A nanobody against a CsbD family protein

The starting design was a nanobody of 125 residues, modeled against the helices and loops of a CsbD family protein from a Betaproteobacteria bacterium. All structures and binding effects described here were computed, not measured.

Target sequence: MDWTLIEKNWAEYQLNAKARWTRLSREDLEAIGGKRDRLIARVREVYSLDEPQAREQVDAWQGALRKISPFK

Starting nanobody: QVQLQESGGGLVQPGGSLRLSCAASGLVSSIGLYGWFRQAPGKEREFVAMIDRDGSFKDYADSVKGRFTISRDNGKNTVYLQMDSLKPEDTAVYYCAAFLELSDTGDSPDDDISWGQGTQVTVSS

Predicted complex (target, then binder):
């Protein structure tokens, strides 16, 4: 699953992201807008991680996605 | 470890109501989000509703908005799905899911999800 598809379908992937990082607020998910760097930055801040740690989580999440729309 | 047990399923007529319960046990402090999903015969599992730990984040599938309500007790580890105005299309096995908040498990979303065994809901005359 590449980031172009994730961004295009963010309305649905944001719920999957909320399930992975439950501390992300609705405002956080909207501001991220499906962009990898924004998701990394917000996960870094909310979970008090350094950039490599947050990047590893985000890349692992992206690589484990099973469907484009698991919540539809 | 988190364990989930659904209850409240059954047979009802169209237009009827059911209330599903999901009781969580084990390391319940690690649960950040609860969800309800359903799977009808021959179809893929689909999202129904979700609620976060404090109840401030709720969302529903479009097909159930206005008819289903997710809720939870703050002092209990129980999540509810109130299903009103039931239709034959709502017939499915309903599963409760708990999404665990573990910062060290970044490799697979499925490793952070606990599922119940499911409860059958049948809407038929």
């Amino acid at each position: 699953m590449d980031w172009t598809l994730i961004e295009k379908n963010w309305a649905e992937y944001q719920l999957n992201a909320k399930a992975r990082w439950t501390r992300l607020s609705r405002e956080d998910l909207e501001a991220i807008g499906g962009k990898r760097d924004r998701l990394i930055a917000r996960v870094r801040e909310v979970y008090s991680l350094d950039e490599p740690q947050a990047r590893e989580q985000v890349d692992a999440w992206q690589g484990a996605l099973r469907k484009i729309s698991p919540f539809k | 470890q988190v364990q989930l047990q659904e209850s409240g399923g059954g047979l009802v007529q169209p237009g009827g109501s059911l209330r599903l319960s999901c009781a969580a046990s084990g390391l319940v402090s690690s649960i950040g989000l609860y969800g309800w999903f359903r799977q009808a015969p021959g179809k893929e599992r689909e999202f129904v509703a979700m609620i976060d730990r404090d109840g401030s984040f709720k969302d529903y599938a479009d097909s159930v908005k206005g008819r289903f309500t997710i809720s939870r007790d703050n002092g209990k580890n129980t999540v509810y799905l109130q299903m009103d105005s039931l239709k034959p299309e709502d017939t499915a096995v309903y599963y409760c899911a708990a999404f665990l908040e573990l910062s060290d498990t970044g490799d697979s979303p499925d490793d952070d999800i606990s599922w119940g065994q499911g409860t059958q809901v049948t809407v038929s005359s």

With each chain numbered sequentially, the binder's CDR2 laid Phe57 against target Leu15, Lys18, Arg26 and Leu29, and paired Asp52 with target Lys18. Binder Phe37, Phe47 and Met50 gathered around target Phe71. Leu33 in CDR1 and Phe99 in CDR3 both met target Ala19, while binder Glu101 reached the target loop carrying Thr22 and Arg23. Every substitution was made in the binder, on the best design so far.

Modeling suggested that, upon changing Ser103 to Gly in the first trial, the binder gained affinity. This CDR3 serine had made no steady contact, and glycine only grazed target Arg23, so the contacts did not explain the gain. Greater backbone freedom may have helped. Gly103 was carried forward.

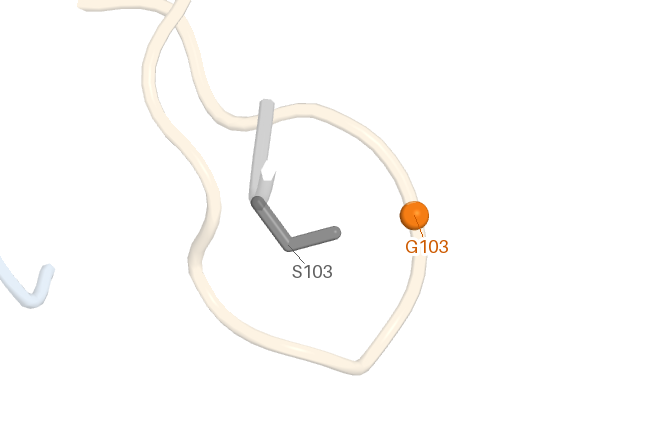
Ser103 to Gly, with the old binder overlaid on the new pose; close-ups show old side chains in gray, new ones in orange and target residues in blue, though none is near enough here. The close-ups each come from a single predicted structure, whose polar contacts are dashed; the text follows the consensus of the predictions, so the two can differ.

The second trial combined Gly32 to Glu, Phe57 to Ser, Glu101 to Ile and Asp104 to Ser: likely a far poorer binder than the best design so far. No reliable pose emerged. The set removed the aromatic ring from CDR2 and the CDR3 carboxylates that had paired with target Arg23, but no single loss could be blamed.

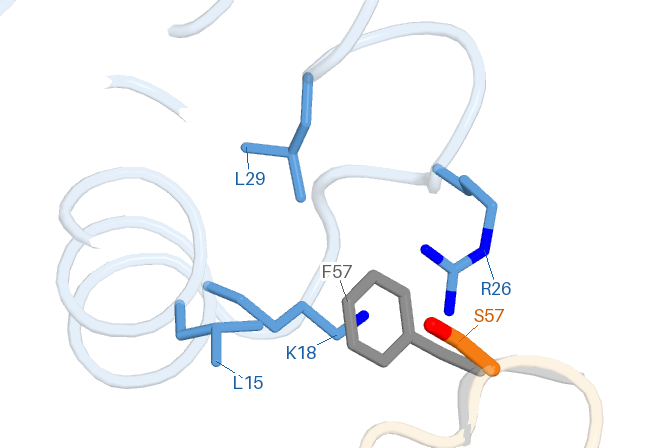
Phe57 to Ser, overlaid on the earlier pose, with target Leu15, Lys18, Arg26 and Leu29.

When it came to Glu101 to Leu alone, predicted binding got far worse. Glutamate had formed a hydrogen bond with target Thr22 and a salt bridge with Arg23. Leucine could supply neither, and the variant could not be placed with confidence, suggesting that this target loop needed a polar partner.

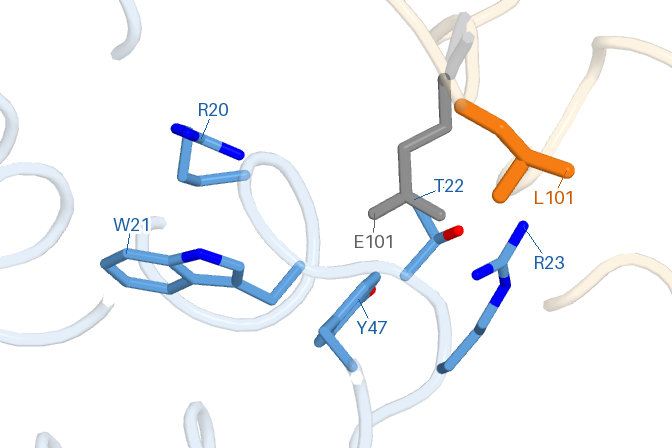
Glu101 to Leu, overlaid on the earlier pose, near target Thr22, Arg23 and Tyr47.

Against the best design so far, the Glu101 to Asp variant won on predicted affinity. Aspartate gave up the salt bridge but settled against target Trp21, Thr22 and Tyr47, hydrogen bonding to Tyr47 and to both the side chain and backbone of Thr22. Backbone hydrogen bonds also appeared from binder Leu102 to target Arg20 and Gln57, and from binder Pro109 to target Arg20. A side chain shorter by one methylene probably drew CDR3 closer while preserving its charge. Asp101 was kept.

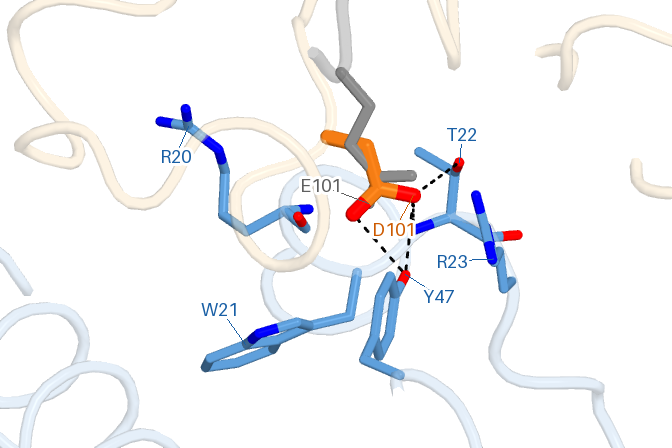
Glu101 to Asp, with target Arg20, Trp21, Thr22, Arg23 and Tyr47.

With Leu33 to Asn, Phe57 to Leu, Asp101 to Gly and Pro109 to Ser installed, the nanobody was expected to prove a far inferior binder. It had no dependable pose. Losing the aspartate's hydrogen bonds was a plausible cause, although the set also disturbed the hydrophobic side chains lying along target Lys18.

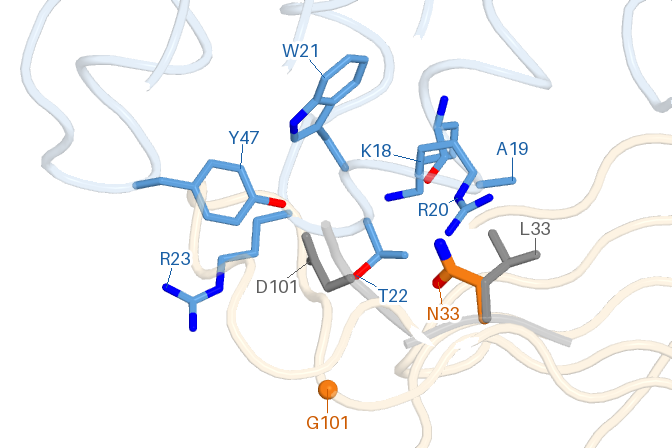
Leu33 to Asn and Asp101 to Gly, overlaid on the earlier pose, near target Lys18, Ala19, Thr22 and Tyr47.

Modeling suggested that, upon changing Asp112 to Tyr, the binder retained about the same affinity. In CDR3, tyrosine rested against target Arg20, which aspartate had scarcely reached. Elsewhere, binder Trp115 met target Pro70, and binder Asp101 traded its hydrogen bonds with target Thr22 for a salt bridge with Arg23. Gains and losses may have canceled, and the substitution was not adopted in this trial.

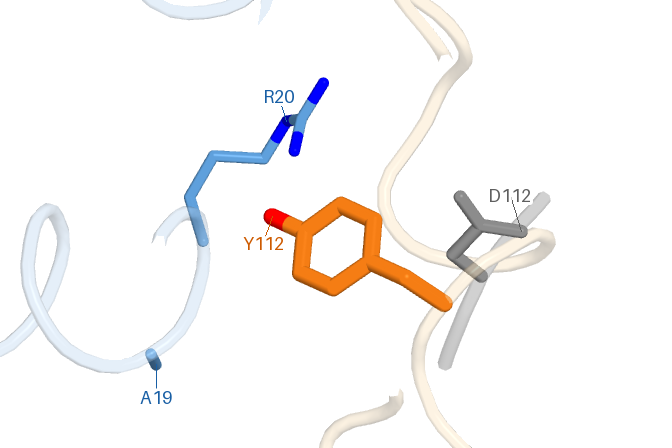
Asp112 to Tyr, with target Ala19 and Arg20.

The next trial joined Leu33 to Ile, Phe99 to Trp, Leu102 to Asn and Asp110 to Gln: likely a much poorer binder. Binder Leu33 and Phe99 had shared target Ala19, and binder Leu102 had leaned on target Arg20. Altered branching or a larger ring might have spoiled the fit against that helix, but without a trustworthy pose the cause stayed open.

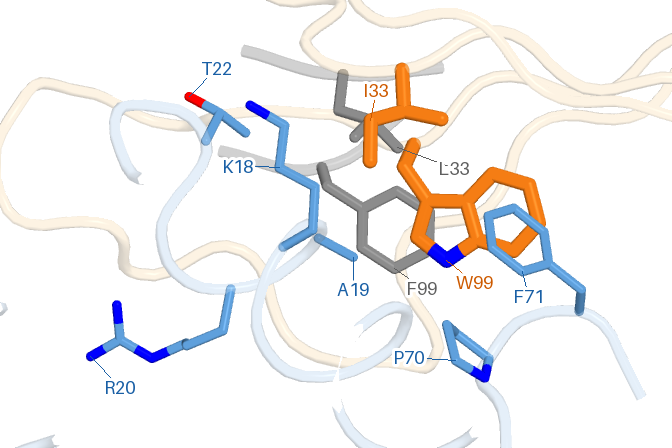
Phe99 to Trp and Leu33 to Ile, near target Lys18, Ala19, Arg20 and Phe71.

As for Leu102 to Pro together with Asp112 to Tyr, predicted binding got better. Proline, which has no amide hydrogen, lost the leucine's backbone hydrogen bonds but nestled against target Arg20 and Tyr47. The new tyrosine again lay on Arg20, while binder Asp101 gained a salt bridge with target Arg23. Since the tyrosine alone had been neutral, proline probably made the difference, perhaps by stiffening CDR3, though it may have needed its partner. Both were carried forward.

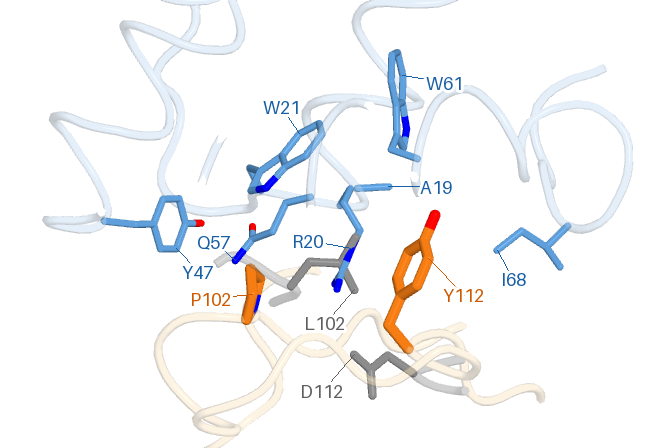
Leu102 to Pro and Asp112 to Tyr, near target Ala19, Arg20, Trp21 and Tyr47.

Against the best design so far, the Gly32 to Tyr variant lost heavily on computed affinity. The CDR1 glycine had only brushed target Thr22, yet its replacement left no credible pose. The position may have lacked room for a ring, or required a backbone shape that glycine adopts most easily.

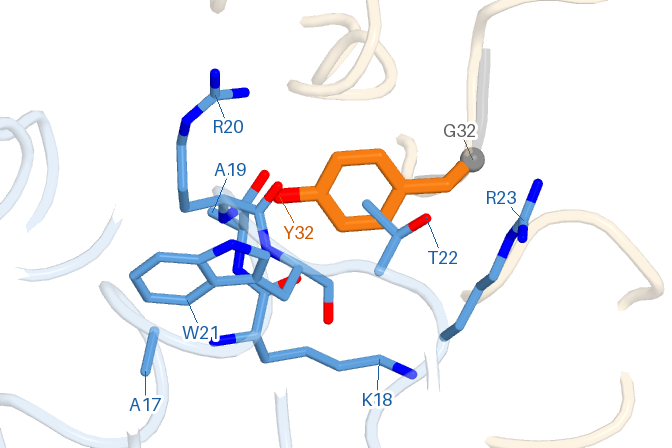
Gly32 to Tyr, overlaid on the earlier pose, beside target Ala17 through Arg23.

With Phe99 to Val installed, the nanobody was predicted to be a far inferior binder. The ring had touched target Ala19 and Pro70, whereas valine met Phe71 in a shifted pose. Binder Asp101 lost its hydrogen bond to the target Thr22 backbone, and binder Pro102 left target Tyr47. Phenylalanine thus appeared to hold the neighboring stretch of CDR3 in register.

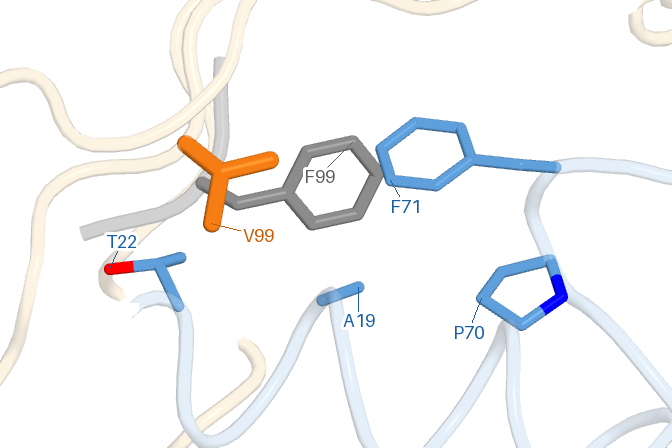
Phe99 to Val, with target Ala19, Thr22, Pro70 and Phe71.

Another trial brought Gly32 to Leu, Asp52 to Glu, Pro109 to Met and Tyr112 to Asp: likely a far weaker binder. The model could not settle on a pose. Bulk at binder position 32 was suspect, given the earlier tyrosine there, but the set also lengthened the partner of target Lys18 and withdrew the ring from target Arg20.

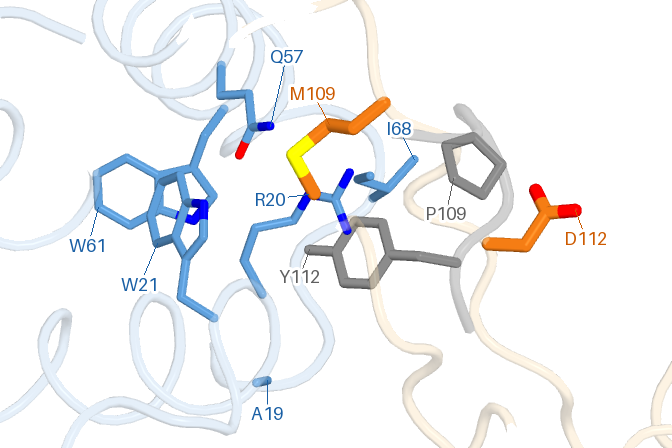
Tyr112 to Asp and Pro109 to Met, overlaid on the earlier pose, near target Arg20, Trp61 and Ile68.

When it came to Asp52 to Leu with Ser108 to Gln, modeled binding got much worse. Leucine could not replace the salt bridge to target Lys18, and glutamine added length where the CDR3 serine had touched target Gln57. The missing charge was a reasonable explanation, but the pose was uncertain and neither change was tested alone.

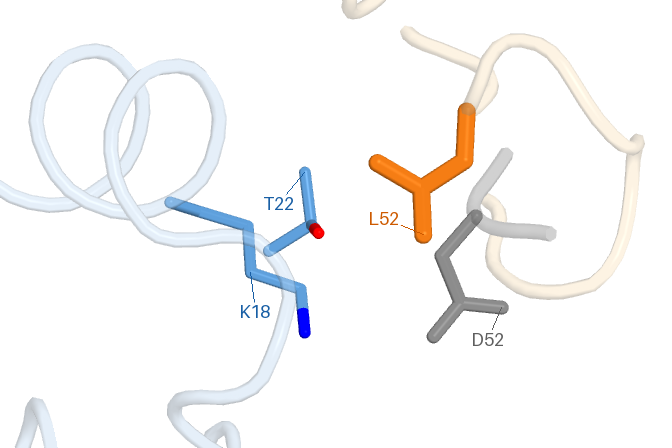
Asp52 to Leu, with target Lys18 and Thr22.

Against the best design so far, a variant with Leu33 to Ile, Gly103 to Ala, Pro109 to Ala and Tyr112 to Arg lost by a wide margin on predicted affinity. Isoleucine no longer reached target Ala19. Binder Ala103 met target Tyr47 but lacked glycine's backbone hydrogen bond to Arg23, and binder Ala109 made no lasting contact. The new arginine hydrogen bonded to the target Ala19 backbone, yet brought positive charge close to Arg20. Repulsion and poorer packing may both have contributed.

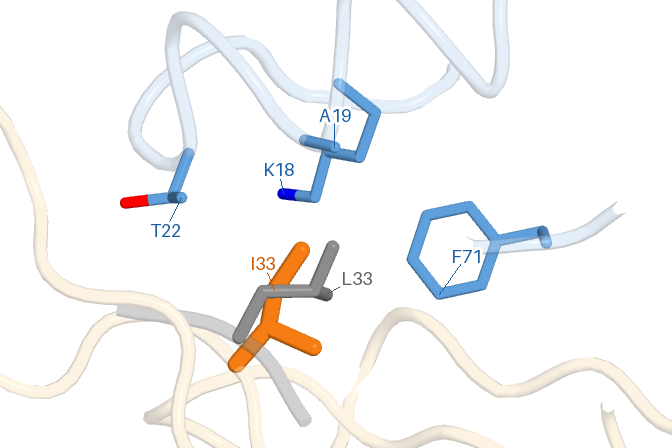
Leu33 to Ile, with target Lys18, Ala19, Thr22 and Phe71.

With Phe57 to Ile, Phe99 to Leu, Ser108 to Glu and Asp110 to Gln in place, the nanobody was expected to bind far less well. No convincing pose was found. Both phenylalanines had become smaller aliphatic residues, which probably covered the target surfaces around Leu15 and Ala19 less fully, though the other changes could not be excluded.

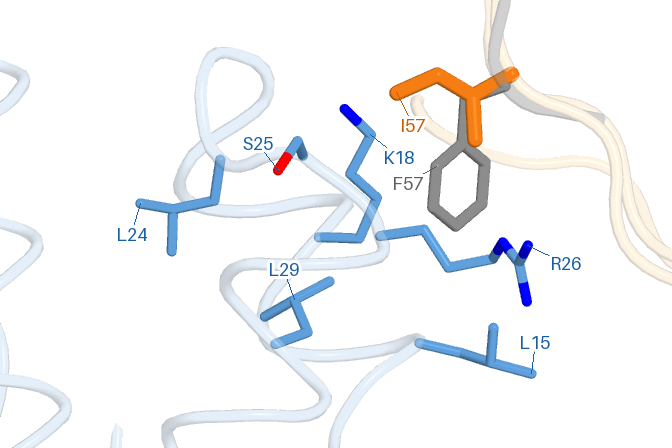
Phe57 to Ile, near target Leu15, Lys18, Arg26 and Leu29.

Modeling suggested that, upon changing Phe99 to His, Asp101 to His, Gly103 to Ile and Asp110 to Glu, the binder lost much of its affinity. Its placement became unreliable. Histidine was unlikely to reproduce the aspartate's bonds to target Thr22, Arg23 and Tyr47, and binder position 99 had already proved sensitive by itself.

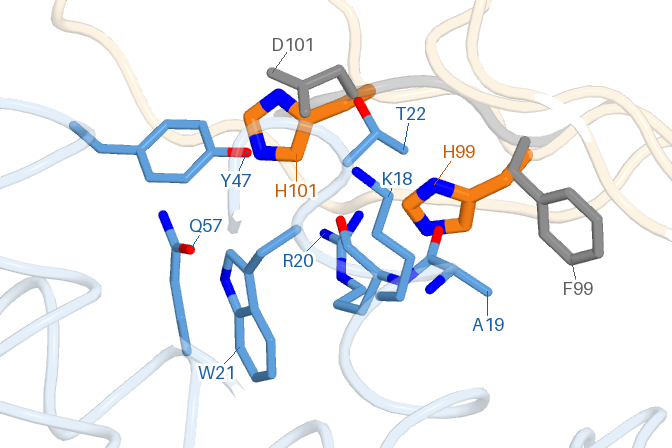
Asp101 to His and Phe99 to His, overlaid on the earlier pose, near target Ala19, Thr22 and Tyr47.

The following trial combined Lys58 to Arg, Leu100 to Arg, Pro109 to Trp and Asp110 to Leu: likely a better binder than the best design so far. In CDR2, Arg58 preserved a backbone hydrogen bond to target Arg26. In CDR3, Arg100 merely skimmed target Arg20, as leucine had. Binder Trp109 gained a backbone hydrogen bond to that arginine, and Leu110 lay on target Ala60, where the old residues had made only glancing contacts. Binder Asp107 and Ser108 also engaged target Gln57 and Glu56, respectively, although binder Gly103 lost its bond to target Arg23. Better seating along this helix may have explained the gain, but no substitution was isolated. All four were kept.

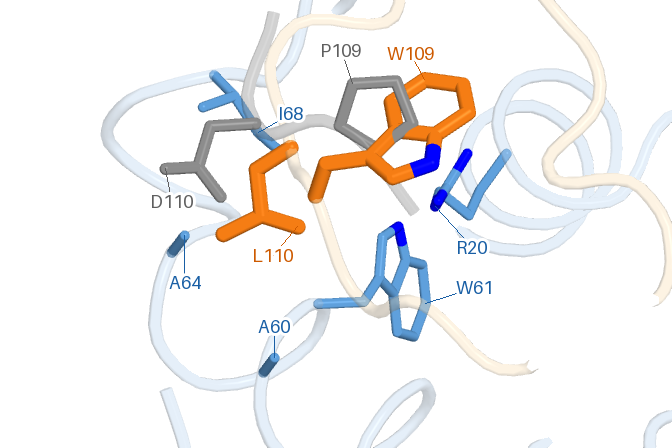
Asp110 to Leu and Pro109 to Trp, near target Arg20, Ala60, Trp61 and Ala64.

As for Gly103 to Trp, predicted binding got far worse. Glycine had sat lightly beside target Arg23 and Tyr47, whereas tryptophan reached Leu49 and the pose moved. Binder Pro102 parted from target Trp21 and Tyr47, and binder Asp107 from target Gln57. Accommodating the large ring apparently cost more than its new contact returned.

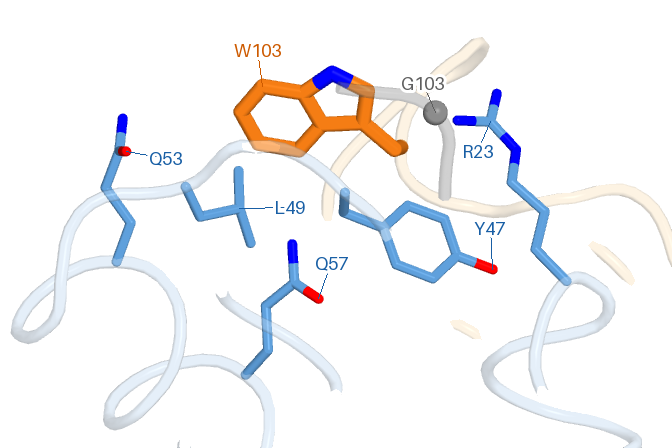
Gly103 to Trp, near target Arg23, Tyr47, Leu49 and Gln57.

Against the best design so far, a variant with Leu33 to Tyr, Met50 to Trp, Pro102 to Ala and Gly106 to Ser lost badly on computed affinity. It yielded no secure pose. Larger rings may have crowded target Ala19, Leu15 and Phe71, where leucine and methionine had fitted, while alanine removed the proline ring from beside target Trp21 and Tyr47. These effects could not be separated.

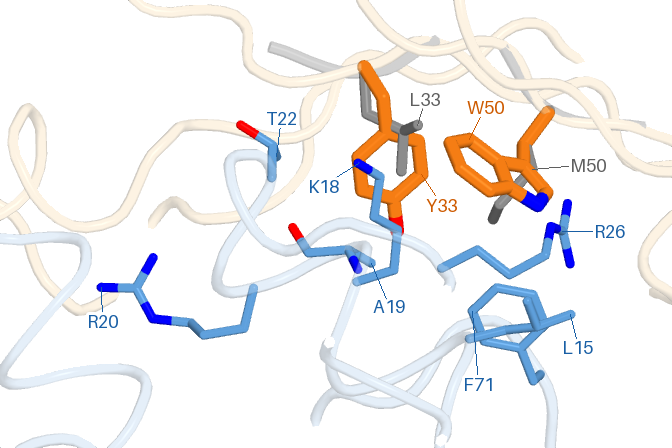
Leu33 to Tyr and Met50 to Trp, overlaid on the earlier pose, near target Leu15, Lys18, Ala19 and Phe71.

The best design overall carried Arg58, Arg100, Asp101, Pro102, Gly103, Trp109, Leu110 and Tyr112. Its interface was modeled with confidence, and it was predicted to bind far better than the starting design.

Final nanobody: QVQLQESGGGLVQPGGSLRLSCAASGLVSSIGLYGWFRQAPGKEREFVAMIDRDGSFRDYADSVKGRFTISRDNGKNTVYLQMDSLKPEDTAVYYCAAFRDPGDTGDSWLDYISWGQGTQVTVSS

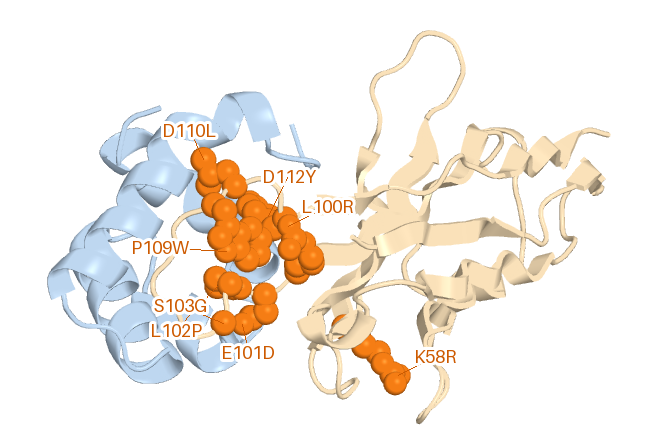
The final complex, with the target in pale blue, the binder in pale orange and side chains that differ from the start as orange spheres.

The predictions most clearly favored a short acidic side chain at binder position 101, facing target Thr22, Arg23 and Tyr47, supported by phenylalanine at 99, proline at 102 and glycine at 103. Tyrosine at 112, tryptophan at 109 and leucine at 110 suited the target surface around Arg20 and Ala60, although they appeared in gains only alongside other changes.

The favored designs also kept binder Leu33, Met50 and Phe57 as hydrophobic cover for the target helix bearing Leu15 and Lys18, with binder Asp52 answering the lysine's charge. These positions were varied only in groups, and the framework phenylalanines around target Phe71 were never varied. The changes most clearly disfavored were a hydrophobic residue at binder position 101, a small aliphatic one at 99, and bulky rings in place of the glycines at 32 and 103.